# A helical minibinder on a bacterial DUF2007 domain

The surface this binder covers, on a bacterial DUF2007 domain-containing protein, runs along one helix and spreads onto a neighbouring strand, a loop and the end of another helix. It mixes nonpolar side chains with serines and charged groups.

Target sequence: MSQWTVLMRGRPSEIAAVQSWLNANEIPTITRTAEVHGNIVELLVPADKVARAKELLAAISHSQYAHDDEVKGEWDE

Starting binder: SLEALEREAERIIRLAKENGLSPSARLSVEALQFAVKRLRRSMESGGGDPEEIRAEFRRLQTILAELQEIIQEEMESQ

Folding the sequences together gives this model.
Amino acid sequence: MSQWTVLMRGRPSEIAAVQSWLNANEIPTITRTAEVHGNIVELLVPADKVARAKELLAAISHSQYAHDDEVKGEWDE
Amino acid sequence: SLEALEREAERIIRLAKENGLSPSARLSVEALQFAVKRLRRSMESGGGDPEEIRAEFRRLQTILAELQEIIQEEMESQ
């Protein structure tokens, strides 16, 4: 079994959404509790899949900026 | 219905952006939308097991409902 690396942290539902996307792209994931009082969960992926997982997350960010409505917030439109 | 799920995901993305919600909330609703689009492509290609597709649909519905609660809470705390 390859090493598991923490990819990101977030609230349980936020992590579940990202986990569903990664699993749909054949990246295995596991979760573990990071902060009980803060309700923070860590999303872990195999070390040899981290680069691919980061590519998928970056694709979400680029698609989000490209499809964002012309609202001038904290991201470029 | 898959199209209703897609519409609701799009709606919460707009709410998250319009109300300046956290970057993690916005990332997660976008990830949900991408997972829903992937599910639709699987259904339209005909390559998937219907029971697995139905289970994934229900899972995504649950995640959407939970993200709606997060977004609502952030809006109310502003």

The binder has 78 residues in three helices. Helix 2 lies across the target's Glu14, Val18, Trp21 and Ile60, helix 3 runs past Arg11, Ser13 and Ala17, and helix 1 reaches Gln64. Nothing here is measured: the structures are predicted, and every effect on binding is a computed judgement of the predicted interface. Each candidate is built on, and compared with, the best design so far, called the template.

## Helix 2 and its surroundings

L21N+L60Q leaves the modelled interaction essentially unchanged. Binder position 21, in a loop, has no lasting target contact as leucine or asparagine, and position 60 in helix 3 only grazes the target's Ser20 either way. The starting design remains the template.

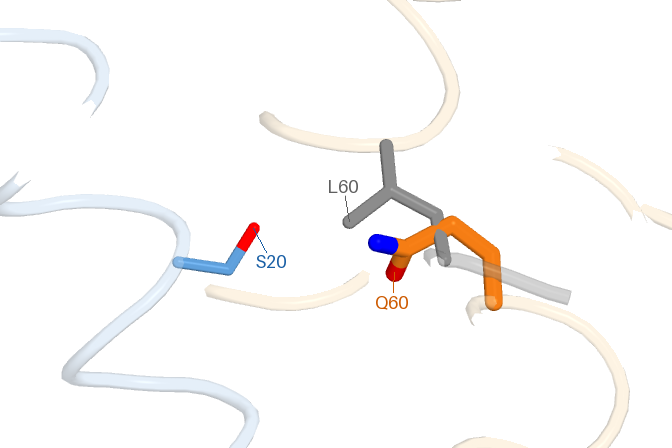
Close-up of L60Q near the target's Ser20, with the old side chain gray, the new one orange and target residues blue. Only one of the repeated predictions is pictured each time, with dashes for its possible hydrogen bonds; the text counts only contacts that most of the models share.

With A35L, the modelled interaction gets stronger. The binder's Ala35, in helix 2, rests against the target's Ser20; leucine keeps that contact and extends to Trp21. Its longer nonpolar side chain probably covers a part of the tryptophan that a methyl group cannot reach. Although the binder's Arg38 loses a hydrogen bond to the backbone of the target's Ala24, this candidate becomes the template.

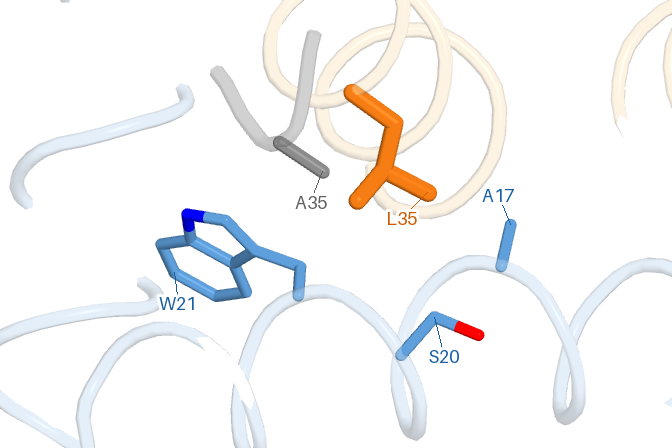
A35L beside the target's Ala17, Ser20 and Trp21.

Q33R also strengthens the modelled interaction and is carried forward. Neither glutamine nor arginine at this helix 2 position holds a steady target contact in this comparison, so the contacts do not explain the gain.

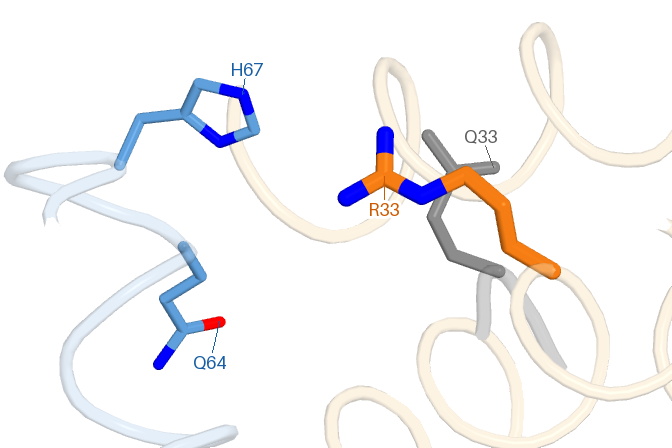
Q33R with the target's Gln64 and His67.

F34T makes the modelled interaction much weaker, and the template keeps its phenylalanine. The binder's Phe34 lies against the target's Trp21, while threonine touches both Trp21 and Ile60. Elsewhere, the binder's Arg59 loses a hydrogen bond to the target's Ser20. Threonine is polar and branches close to the backbone, which may suit this helical, nonpolar site poorly.

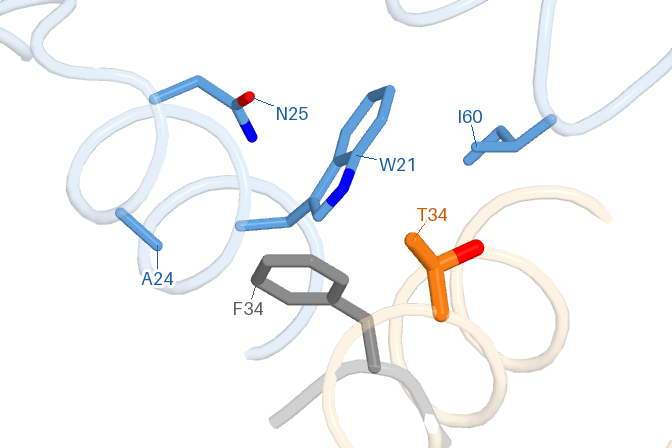
F34T among the target's Trp21, Ala24, Asn25 and Ile60.

F34A+Q72R gives a stronger modelled interaction, and both replacements enter the template. Ala34 still touches the target's Trp21, while binder position 72 in helix 3 stays clear of the target. The binder's Leu27 now meets the target's Val18, and its Glu30 meets Ser61. A small, helix-friendly alanine may let helix 2 settle differently, though neither replacement can be credited alone. The aromatic ring is evidently dispensable in this combination, so its loss alone is an unlikely explanation for the threonine result.

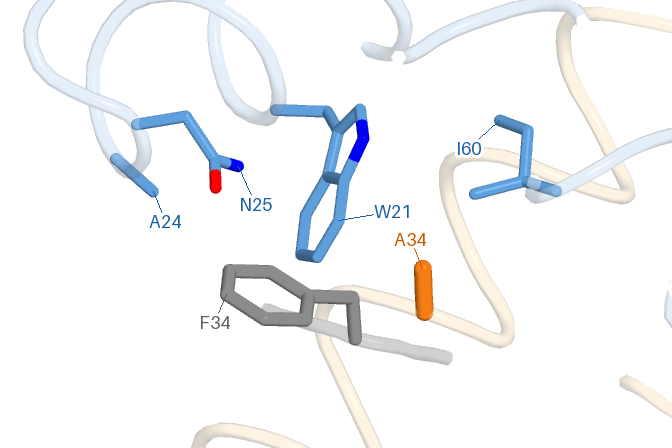
F34A with the target's Trp21, Ala24, Asn25 and Ile60.

## The flanking helices and the patch around the target's Trp21

K17R makes no real difference to the modelled interaction and is not adopted. By now the binder's Lys17, in helix 1, only brushes the target's Gln64. Arginine keeps the positive charge and skims Ser61 and Ser63 as well, without a firm contact.

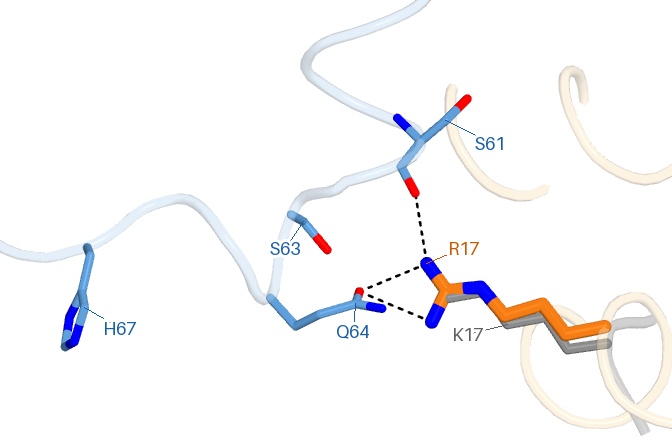
K17R near the target's Ser61, Ser63, Gln64 and His67.

The modelled interaction weakens sharply with L67K, so leucine stays. The binder's Leu67, in helix 3, sits against the target's Ser13 and Glu14, which lysine hardly reaches. The hydrogen bond from the binder's Ala25 backbone to Glu14 also disappears. A lysine near a glutamate looks attractive, but this site seems to need close nonpolar packing more than an opposite charge.

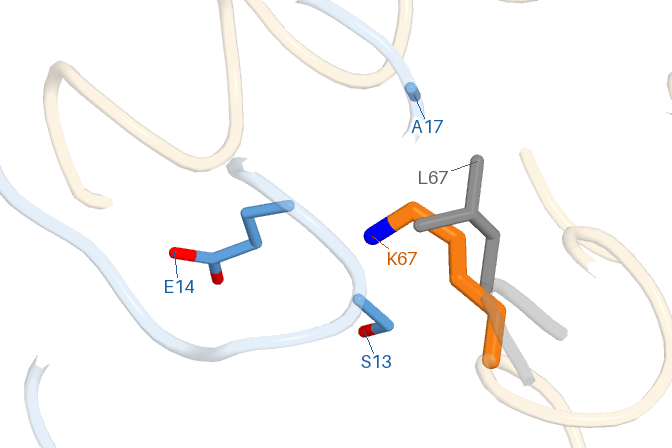
L67K beside the target's Ser13, Glu14 and Ala17.

I70V leaves the modelled interaction about where it was. Valine, one carbon shorter, preserves this helix 3 position's packing against the target's Arg11 and Glu14, although the binder's Glu66 loses its hydrogen bond to the target's Ser13. Either branched side chain appears adequate, and the template retains isoleucine.

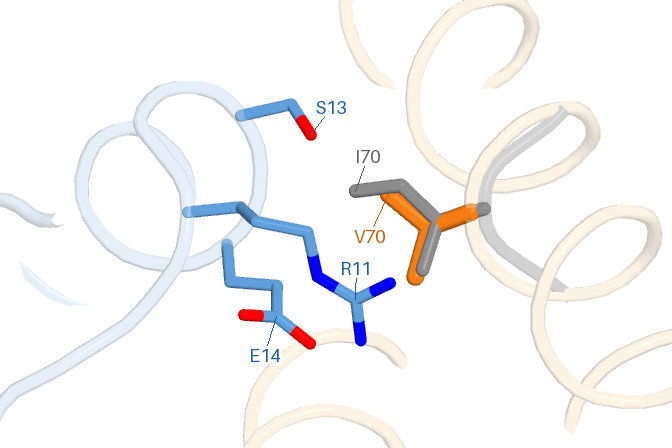
I70V with the target's Arg11, Ser13 and Glu14.

L35A greatly weakens the modelled interaction and is set aside. Back to alanine, binder position 35 still touches the target's Ser20 but lets go of Trp21. This mirrors the earlier gain and supports the inference that reaching the tryptophan is what makes leucine useful.

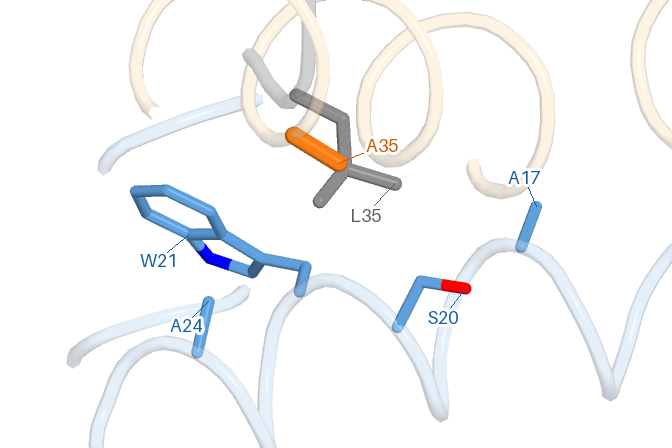
L35A among the target's Ala17, Ser20, Trp21 and Ala24.

With K17T, the modelled interaction holds steady and the template is unchanged. Threonine gives up the faint contact between the binder's Lys17 and the target's Gln64. Since lysine, arginine and threonine all fare alike, this helix 1 position probably contributes little.

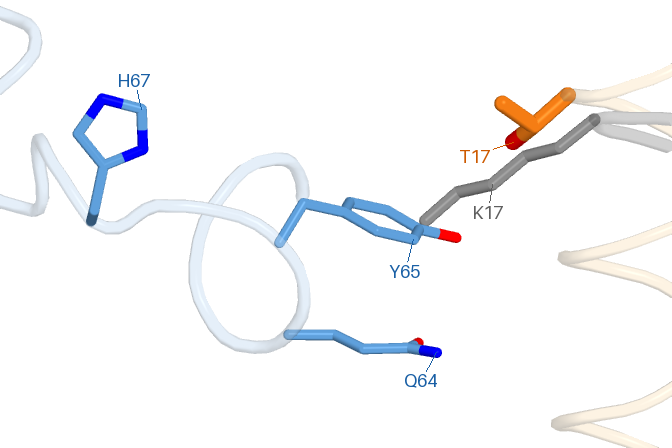
K17T near the target's Gln64, Tyr65 and His67.

E18A+R38H yields a weaker modelled interaction and is dropped. Binder position 18, in helix 1, has no steady target contact before or after. In helix 2, Arg38 spans the target's Trp21 and Ala24, whereas the shorter histidine meets only Trp21. Lost reach is a plausible cause, but the two replacements are not tested apart.

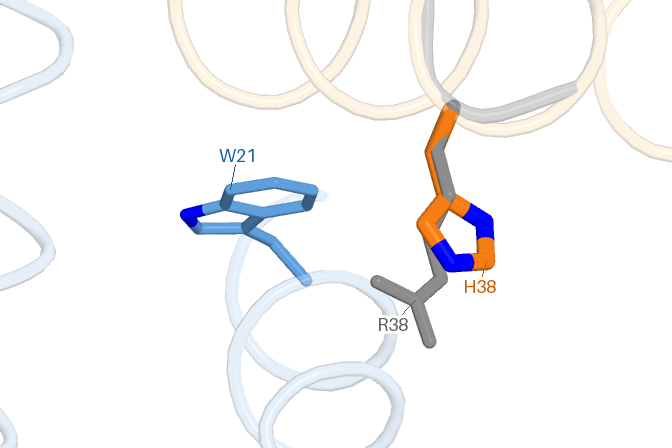
R38H beside the target's Trp21, with the earlier binder laid onto the new pose.

Under L35G, the modelled interaction becomes far weaker, and Leu35 stays. Glycine loses the packing against both Ser20 and Trp21 of the target. The binder shifts its pose, and its Ser24 and Ala25 lose their hydrogen bonds to the target's Glu14. Glycine offers no side chain and tends to loosen helices, and both effects may contribute.

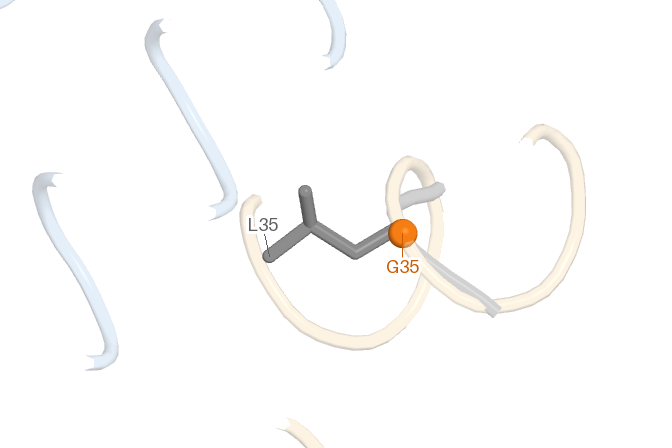
Close-up of L35G, with the earlier binder laid onto the new pose.

## Charges around the target's Arg11

L64Y+E74Q weakens the modelled interaction substantially, and neither replacement is kept. Both lie in helix 3, where position 64 has no steady target contact as leucine or tyrosine. The binder's Glu74 forms a salt bridge with the target's Arg11, despite lying near the like-charged Glu14. Neutral glutamine removes that repulsion but also the bridge, and merely grazes Glu14. The lost bridge may matter, though the bulky tyrosine could also disturb the binder's own packing.

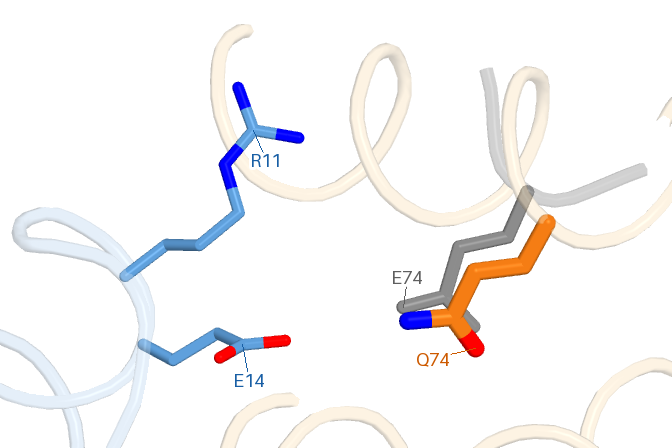
E74Q with the target's Arg11 and Glu14.

For E73H, the modelled interaction gets weaker, so glutamate is retained. The binder's Glu73, also in helix 3, forms its own salt bridge with the target's Arg11, and histidine makes no lasting contact. This single replacement is more direct evidence that a negative charge suits the site.

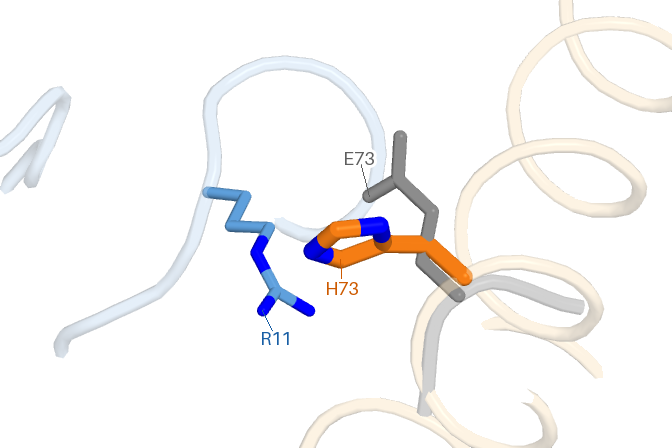
E73H beside the target's Arg11.

## Along the target's two helices

E30Q has no appreciable effect on the modelled interaction, and the template stands. Glutamate and glutamine at this helix 2 position both lie against the target's Ile60 and Ser61. Here the shared shape seems to matter more than the charge.

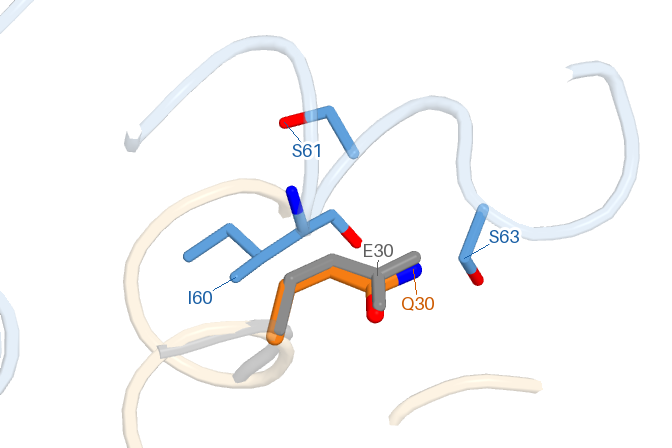
E30Q with the target's Ile60, Ser61 and Ser63.

A31Y leaves the modelled interaction far weaker and is discarded. The binder's Ala31, in helix 2, nestles against the target's Ala17 and Val18. With tyrosine, the binder cannot be placed reliably, so its new contacts are unknown. Most likely the ring is too large for the space.

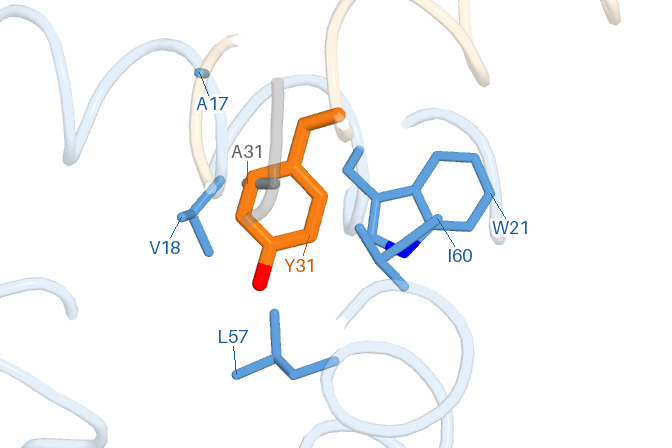
A31Y among the target's Ala17, Val18, Trp21, Leu57 and Ile60.

With S28R, the modelled interaction again gets much weaker, and serine stays. The binder's Ser28, in helix 2, sits against the target's Glu14, but the arginine candidate has no dependable predicted pose. Crowding probably outweighs any attraction between the charges.

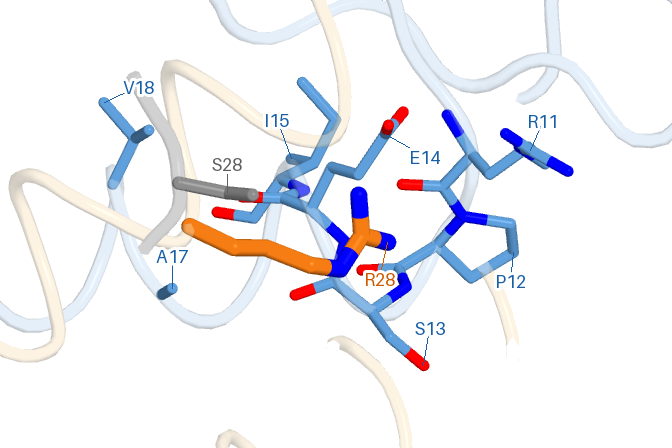
S28R near the target's Arg11, Ser13, Glu14, Ala17 and Val18, with the candidate laid onto the earlier design's pose.

L67F produces a far weaker modelled interaction and is not kept. Unlike the binder's Leu67, phenylalanine touches the target's Glu14 but not Ser13. The binder's Ser28 gains a hydrogen bond to the Glu14 backbone, while Ala25 loses its bond to that residue. Taken with the lysine result, this suggests that the site needs leucine's shape as well as its nonpolar character.

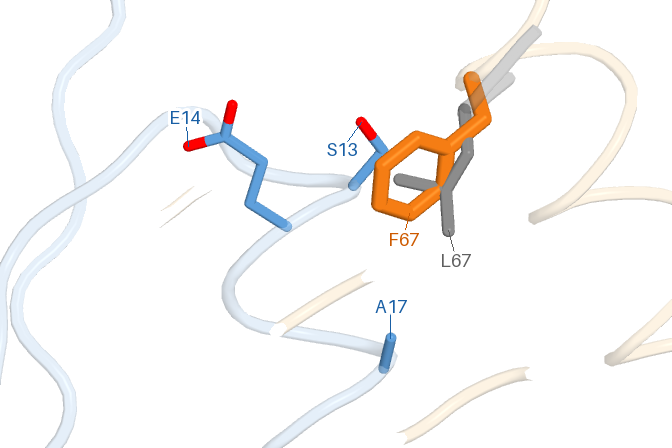
L67F beside the target's Ser13, Glu14 and Ala17.

## The whole interface

The best design carries Q33R+F34A+A35L+Q72R. Its modelled interaction is much stronger than that of the starting binder, and its interface is predicted with confidence. In this model the binder's Arg33 does form a hydrogen bond, to the target's Ser63.

Final binder: SLEALEREAERIIRLAKENGLSPSARLSVEALRALVKRLRRSMESGGGDPEEIRAEFRRLQTILAELQEIIREEMESQ

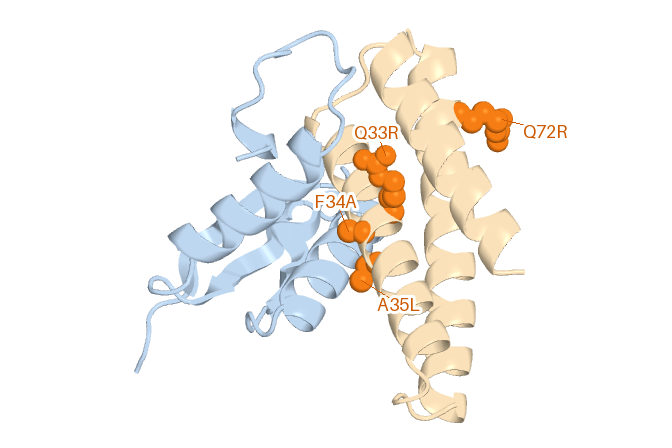
The whole final complex, with the target pale blue, the binder pale orange and the side chains that differ from the start as orange spheres.

The predictions favor a binder whose helix 2 fits closely along the target, with leucine at 35 reaching the target's Ser20 and Trp21 and small side chains at 28 and 31. Alanine serves at 34, at least alongside Arg72, and arginine is preferred at 33 and, less certainly, at 38. The binder's Leu27 against the target's Met8, Val18, Leu57 and Ile60, and the hydrogen bonds from its Ser24 and Ala25 to Glu14, complete this face, though none of the three is varied.

On helix 3, the predictions favor leucine at 67, isoleucine or valine at 70, and glutamate facing the target's Arg11 at 73 and probably 74. Binder positions 17 and 30 tolerate the replacements tried. The changes to avoid, by the same predictions, are bulk at 28 or 31, threonine at 34, a shrunken side chain at 35, lysine or phenylalanine at 67, and removing the negative charges beside Arg11.